# Tuning a minibinder against an ArsR family regulator

The target, an ArsR family transcriptional regulator from Acidimicrobiaceae: MSTDDVVTLRKEMDELVGTMCKAMNDPKRLMILYALREGPLSVGNIADLLESNQANISQHLAVLRERGLVESSRQGNSIFYSLRHPKIIDAIDTLRLVMQEEISRRTELYYSI

The starting design, an 83-residue minibinder: SKEERIEEYLDRLYELMILLIQLLFAIAAGDPEAIERLAERYRDNPDFQELVRLADGNIDGAEKGAKKIMSRLFDKLEAVVKS

Here is the predicted structure of the unmutated complex.
Amino acid sequence: MSTDDVVTLRKEMDELVGTMCKAMNDPKRLMILYALREGPLSVGNIADLLESNQANISQHLAVLRERGLVESSRQGNSIFYSLRHPKIIDAIDTLRLVMQEEISRRTELYYSI
Amino acid sequence: SKEERIEEYLDRLYELMILLIQLLFAIAAGDPEAIERLAERYRDNPDFQELVRLADGNIDGAEKGAKKIMSRLFDKLEAVVKS
Repeated sequence: MSTDDVVTLRKEMDELVGTMCKAMNDPKRLMILYALREGPLSVGNIADLLESNQANISQHLAVLRERGLVESSRQGNSIFYSLRHPKIIDAIDTLRLVMQEEISRRTELYYSI
Repeated sequence: SKEERIEEYLDRLYELMILLIQLLFAIAAGDPEAIERLAERYRDNPDFQELVRLADGNIDGAEKGAKKIMSRLFDKLEAVVKS
């Protein structure tokens, strides 16, 4: 391992921590992003899926749109929201897989003693 | 050995990242009991005990705490690599 490898790893871990914590800063926004993983949804659809009220969901969608994470379009008489950067779902799924792997590793380590 | 010291610091950094993820989920769930169970489960991990204290039950504290601990570990790792 070189000094350059250490510098690169430090930068990558610092950015990952920042990205994860920003995504987790409000769990409702993470849930909204994940709900959009398979395509556009209206505010009403999202509110029903998350068992939340439309005013609360609209407020979160406004923040996500301001941050460039979702976009809106009109389809018929309704406004639909979609992911601007679908790769965010890969990041969320990676986080979930890391949690699953740690649980499995701890279980195996416990029974391997 | 130098290689064993390097591996020790890398293991601590990796473990801290995994435990940060678990802590973030516990904080996001709003379940103080989950935070306590996680802290007790890893009571022999001083880096994680420091992280739990610095986080003070919130995401911003967890971010700042994790970056502080990581910076210290990376400084030590860099010193070993240079030695």

The site was mostly helical, with a hydrophobic strip formed by the target's Met13, Leu16, Val17, Met20, Cys21 and Met24, and the charged Arg10 and Asp14 alongside. Binder helix 4 followed the target from its N-terminus to Asn25. Helix 1 shared the strip and also reached target Leu95, Met99, Glu102 and Arg106.

Each trial mutated the current lead, the best design so far. Every structure, and every verdict on whether binding rose, fell or held, was computed rather than measured.

## Trial 1: L10A/A66I

Binder Leu10, on helix 1, rested against target Met1, while Ala66, on helix 4, grazed target Val17. The pair was a predicted loss. No reliable pose emerged, so contacts could not explain the result, and neither mutation could be singled out.

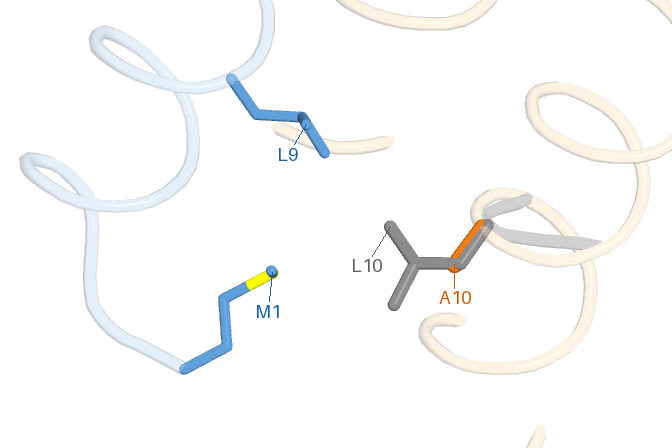
L10A near target Met1 and Leu9, with the variant overlaid on the earlier pose (old side chain gray, new orange, target residues blue). Throughout, dashed lines are the polar contacts of just the one model drawn; the discussion ignores those that don't recur across predictions.

## Trial 2: A66M

Here methionine alone replaced the alanine that skimmed target Val17. The modelled interaction got stronger, and A66M was kept. Met66 packed against Val17, suggesting that its long, flexible side chain bridged a hydrophobic gap that alanine left open.

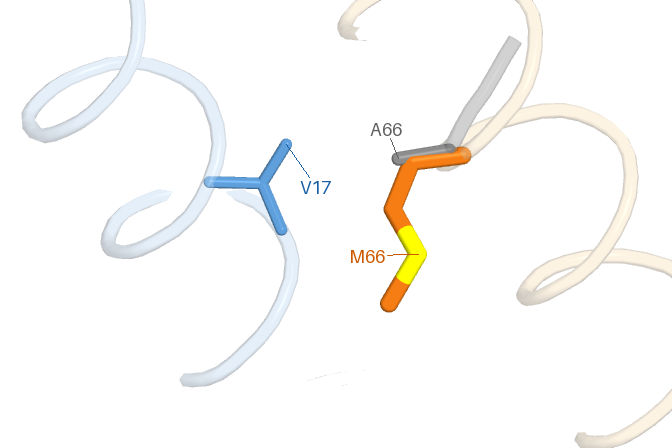
A66M beside target Val17.

## Trial 3: I21A/F25G

On helix 1, Ile21 contacted target Met20, Leu95 and Met99, and Phe25 lay against target Met24 and Met99. Shrinking both produced a better predicted binder, which became the current lead.

The pose shifted. Ala21 met target Thr94 and Leu95, while Gly25 only brushed Val98 and Glu102. Binder Tyr14 now reached target Lys87, and binder Ile18 reached Asp90 and Ala91. Removing bulk probably let helix 1 settle differently against this target helix, though the two mutations' contributions were not separated.

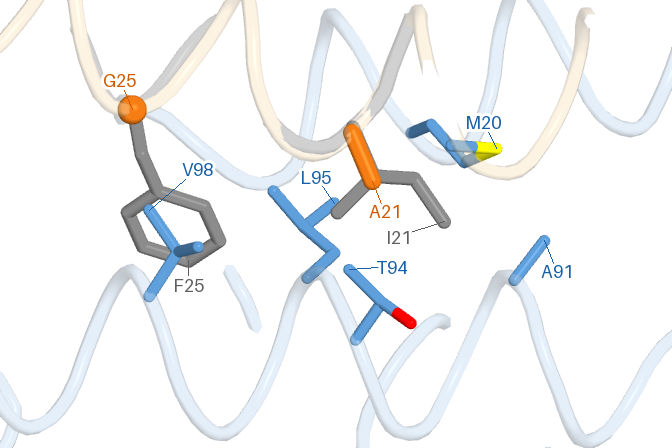
I21A/F25G near target Met20, Ala91, Thr94, Leu95 and Val98, with the old binder overlaid on the new pose.

## Trial 4: F74Y/K76E

Phe74, on helix 4, touched target Leu9, Arg10 and Met13, with a backbone hydrogen bond to Arg10. Binder Lys76 had no lasting target contact. The combination was computed to be favorable, and both mutations were carried forward.

Tyr74 lay against Leu9 and Arg10, and Glu76 stayed unengaged. Binder Ser71 gained a hydrogen bond to target Arg10, Glu7 a salt bridge to target Lys87, and Val81 a contact with target Thr3. In exchange, binder Leu13 loosened from Met13, and the salt bridges from Lys67 and Glu78 to target Asp14 and Arg10 disappeared. Tyrosine's hydroxyl may suit this partly polar patch, but this trial alone could not assign credit.

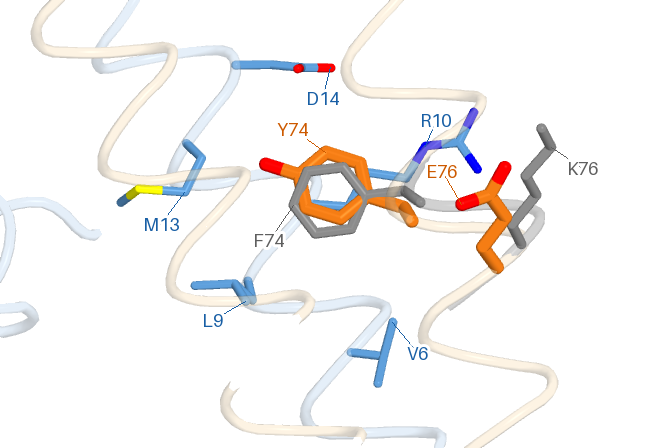
F74Y/K76E with target Val6, Leu9, Arg10, Met13 and Asp14.

## Trial 5: I18L

Helix 1's Ile18 sat against target Asp90, Ala91 and Thr94. Its isomer leucine brought a large predicted loss. Leu18 kept Asp90 and Ala91 but lost Thr94, and binder Glu7's salt bridge to target Lys87 broke. Isoleucine branches closer to the backbone, and that shape seemed to matter more than hydrophobicity alone.

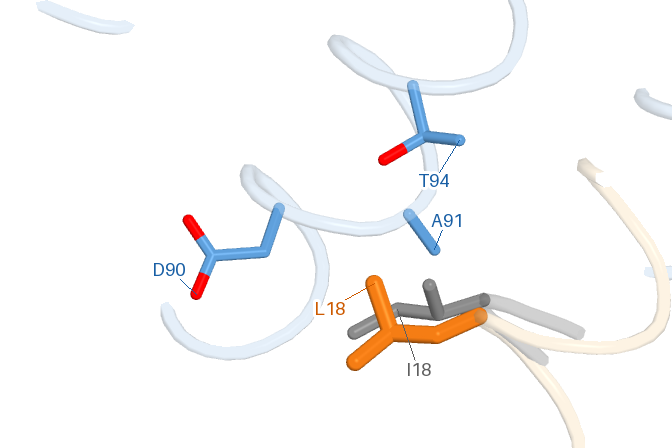
I18L beside target Asp90, Ala91 and Thr94.

## Trial 6: L13F

Binder Leu13, on helix 1, made only glancing contact with target Leu9 and Met13. Phenylalanine left predicted binding about the same, so the current lead stood. Phe13 found no steady partner, although binder Tyr74 picked up Met13. The larger side chain apparently added little to the interface.

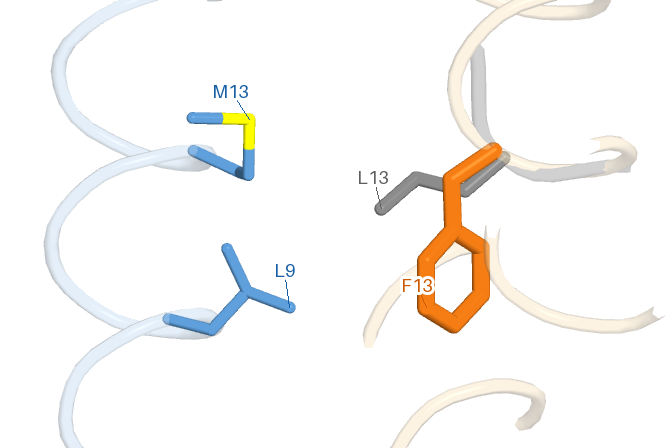
L13F near target Leu9 and Met13.

## Trial 7: Y74R

Arginine replaced the binder tyrosine lying against target Leu9 and Arg10. The modelled interaction got much weaker.

Arg74 formed a salt bridge with target Asp14 and a hydrogen bond to Arg10's backbone, but also placed its positive charge close to Arg10's. Packing changed elsewhere in both directions, and binder Glu7 lost its salt bridge. Charge repulsion and the missing aromatic ring probably outweighed the new polar contacts.

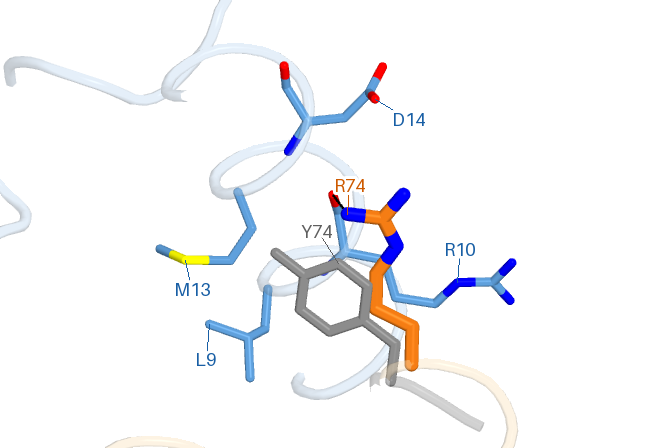
Y74R with target Leu9, Arg10, Met13 and Asp14.

## Trial 8: E15R/Y74F

Glu15, on helix 1, by now had no steady target contact, while Tyr74 touched target Leu9 and Arg10. The double mutant was a poorer predicted binder.

Arg15 found no partner either. Phe74 recovered target Met13 and the backbone hydrogen bond, and binder Lys67 regained its salt bridge, but the contacts Glu7, Ser71 and Val81 had gained in trial 4 vanished. This pointed toward position 74, without excluding an effect of the charge reversal.

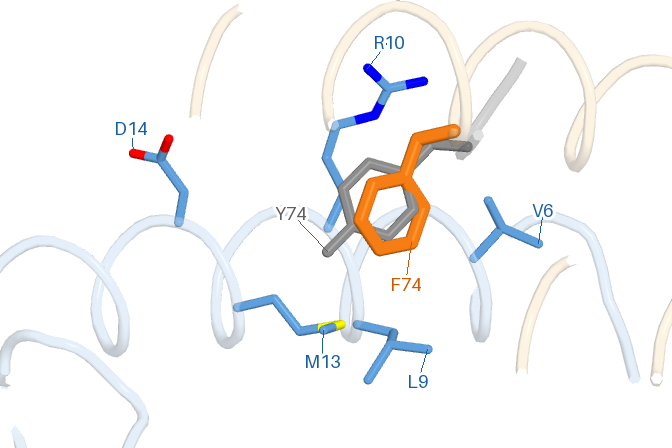
Y74F with target Val6, Leu9, Arg10, Met13 and Asp14.

## Trial 9: S71T

Ser71, on helix 4, hydrogen-bonded to target Arg10. Threonine was computed to be strongly unfavorable. The hydrogen bond survived, but binder Asp75 lost its salt bridge to Arg10, and Lys67 lost contact with target Asp14. The added methyl group may have crowded this polar cluster.

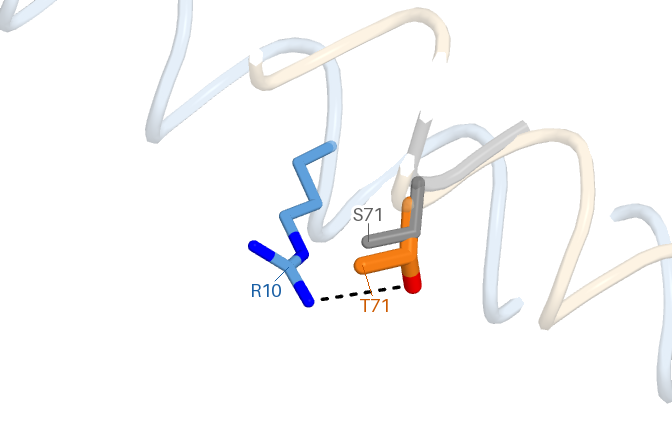
S71T beside target Arg10.

## Trial 10: M17L

Binder Met17, on helix 1, contacted target Leu16 and Val17. Leucine gave a predicted gain and entered the current lead. It retained only Leu16, so the contacts did not explain the improvement. One possibility is that a less flexible side chain cost less to hold in place.

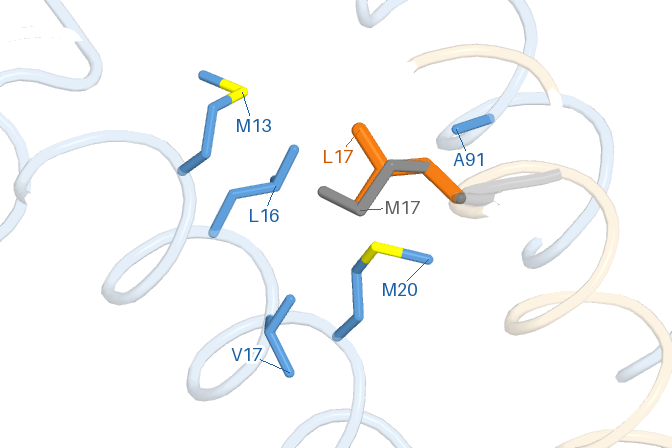
M17L among target Met13, Leu16, Val17, Met20 and Ala91.

## Trial 11: E63D/M70L

On helix 4, Glu63 touched target Cys21, and Met70 spanned target Met13 and Val17. With both shortened, the modelled interaction got weaker. Asp63 still met Cys21, but Leu70 merely grazed Val17, while binder Leu13 picked up Met13. Lost reach into the hydrophobic strip was a plausible cause, though M70L was not tested alone.

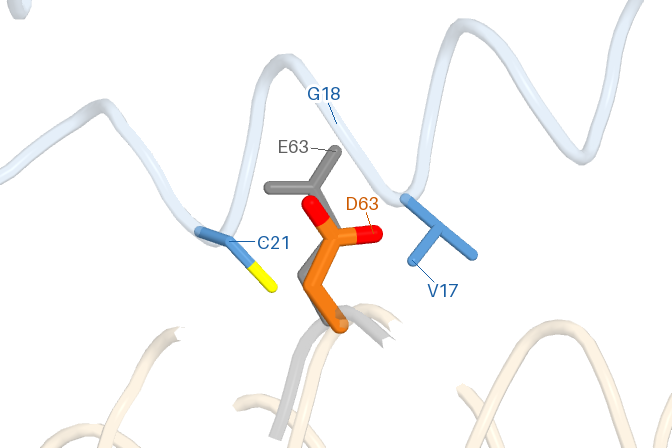
E63D near target Val17, Gly18 and Cys21.

## Trial 12: L17M/I18F

Binder Leu17 rested on target Leu16, and its neighbor Ile18 on target Asp90, Ala91 and Thr94. This variant was a far poorer predicted binder, with no dependable pose to inspect. It undid a favorable mutation and put a bulky ring where even leucine had fared badly, so both changes may have contributed.

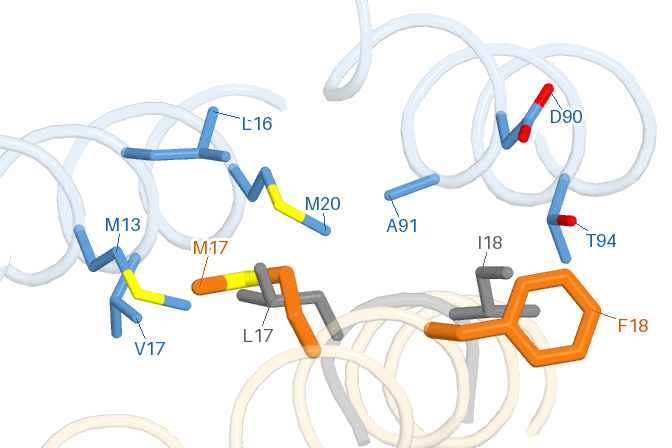
L17M/I18F with target Met13, Leu16, Val17, Met20, Asp90, Ala91 and Thr94.

## Trial 13: A21L/L77M

Ala21, on helix 1, sat against target Thr94 and Leu95, while Leu77, on helix 4, touched target Met1 and Val6. A large predicted loss followed, and the binder could not be placed with confidence. Restoring bulk at position 21 may have obstructed the shifted pose, but L77M could also have been responsible.

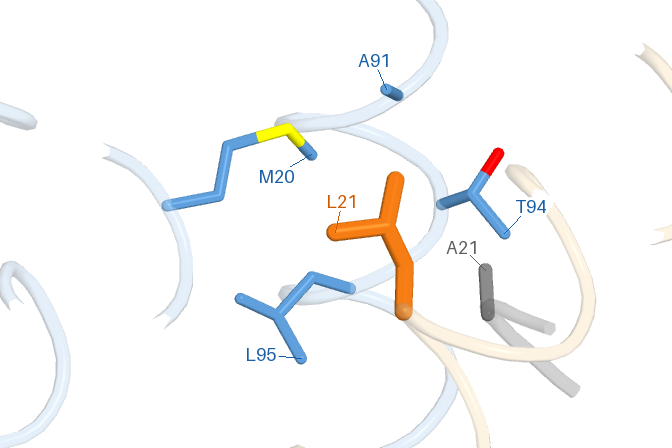
A21L near target Met20, Ala91, Thr94 and Leu95.

## Trial 14: Y74F

This mutation removed only the hydroxyl of binder Tyr74, which now leaned on target Arg10. It was computed to be unfavorable.

Phe74 added target Leu9, Met13 and the backbone hydrogen bond, and helix 1 gained packing on Met13. However, binder Ser71 lost its hydrogen bond to Arg10, and Leu77 and Val81 lost target Met1 and Thr3, respectively. As trials 4 and 8 had suggested, tyrosine probably seated helix 4 better along the target's N-terminal stretch.

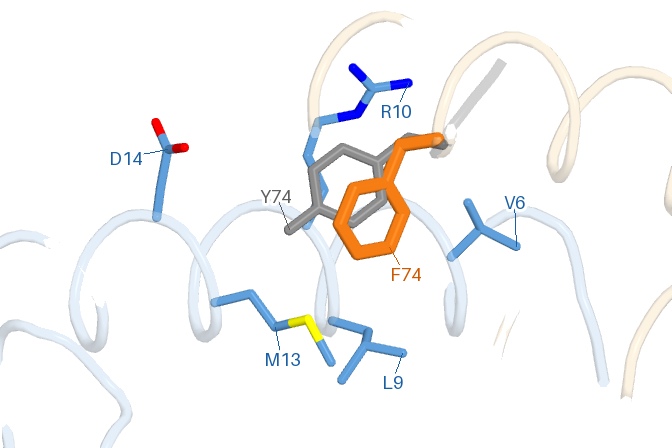
Y74F amid target Val6, Leu9, Arg10, Met13 and Asp14.

## Trial 15: E63D

Binder Glu63, in contact with target Cys21, was now shortened on its own. The result was a predicted loss. Asp63 kept Cys21 and binder Leu13 gained target Leu9, but Ser71's hydrogen bond to target Arg10 disappeared. With charge unchanged, the cause may have been aspartate's shorter reach or lower helix propensity. E63D could therefore account for some of trial 11's result.

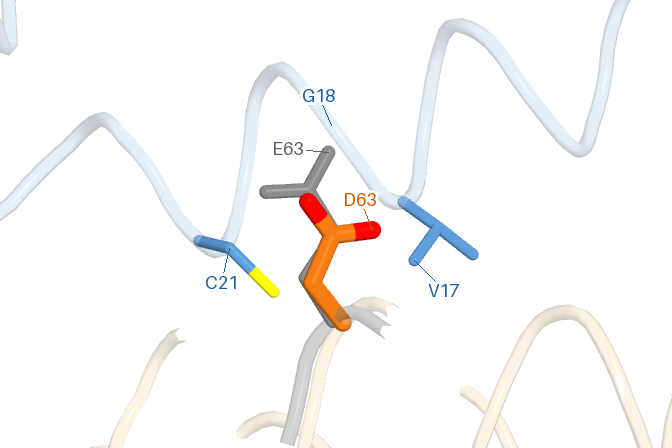
E63D with target Val17, Gly18 and Cys21.

## Trial 16: V81N

Near the end of helix 4, Val81 touched target Met1, Ser2, Thr3 and Val6. Predicted binding was essentially unchanged with asparagine, and valine stayed. Asn81 contacted only Met1, hydrogen-bonding to its backbone, while binder Lys82 lost Thr3. The new bond may have offset the lost packing.

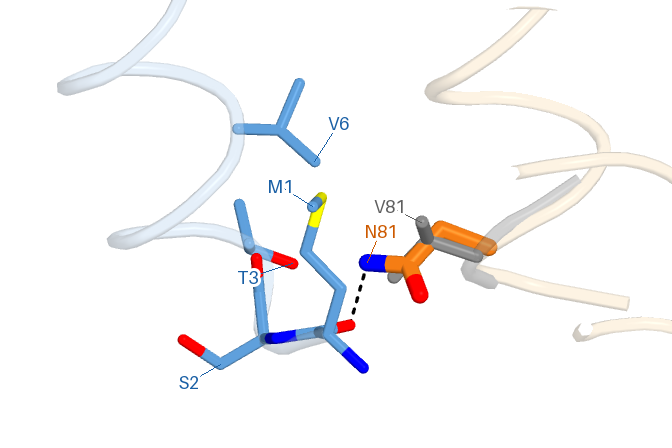
V81N beside target Met1, Ser2, Thr3 and Val6.

## Trial 17: L13R

Binder Leu13 still just brushed target Leu9 and Met13. With arginine there, the modelled interaction got far weaker, and no reliable pose emerged. Since phenylalanine had been tolerated, a charge in hydrophobic surroundings was a likelier problem than size.

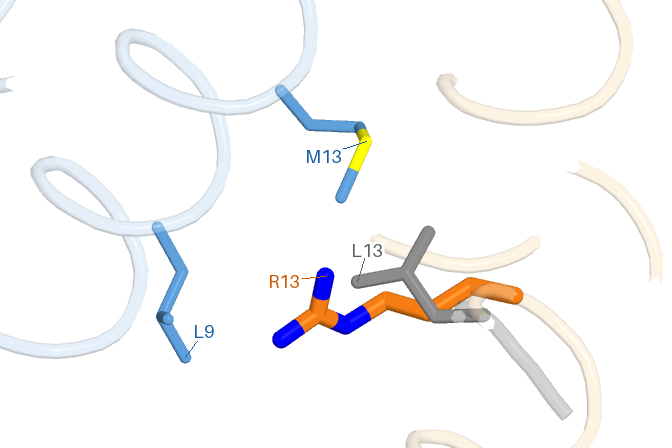
L13R near target Leu9 and Met13.

## The resulting design

The best design came from trial 10 and carried M17L/I21A/F25G/A66M/F74Y/K76E. It was a far better predicted binder than the start, with a confidently modelled interface.

Its sequence: SKEERIEEYLDRLYELLILLAQLLGAIAAGDPEAIERLAERYRDNPDFQELVRLADGNIDGAEKGMKKIMSRLYDELEAVVKS

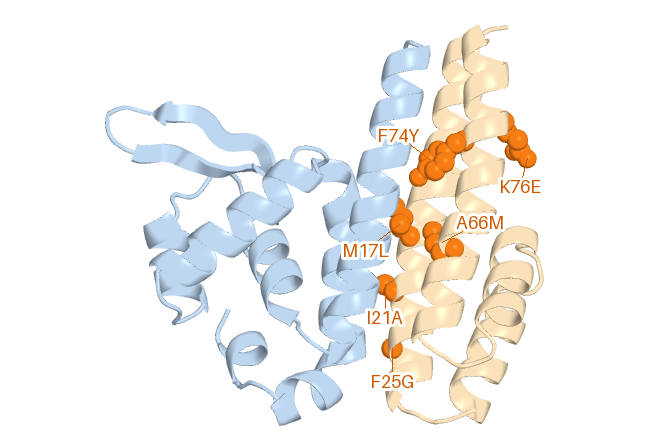
The final complex, with the target pale blue, the binder pale orange and side chains that differ from the start as orange spheres.

## What this target wants

The predictions favored hydrophobic cover for the target's strip from Met13 to Met24, supplied by binder Leu17, Leu20, Leu24, Ile59, Met66 and Met70, with glutamate preferred to aspartate at 63. Against target Asp90 to Leu95, they favored isoleucine at binder position 18 and the small pair Ala21 and Gly25, with Glu7 and Tyr14 meeting target Lys87 nearby.

Around target Arg10, the favored arrangement was binder Tyr74 for packing, Ser71 for a hydrogen bond and Asp75 for a salt bridge. Binder Leu10, Leu77 and Val81 covered the target's N-terminus, where position 81 also tolerated asparagine.

The predictions argued against arginine at binder positions 13 and 74, removing Tyr74's hydroxyl and, less certainly, adding bulk at 21. They also warned against assuming that similar side chains are interchangeable: I18L and S71T each brought a large predicted loss.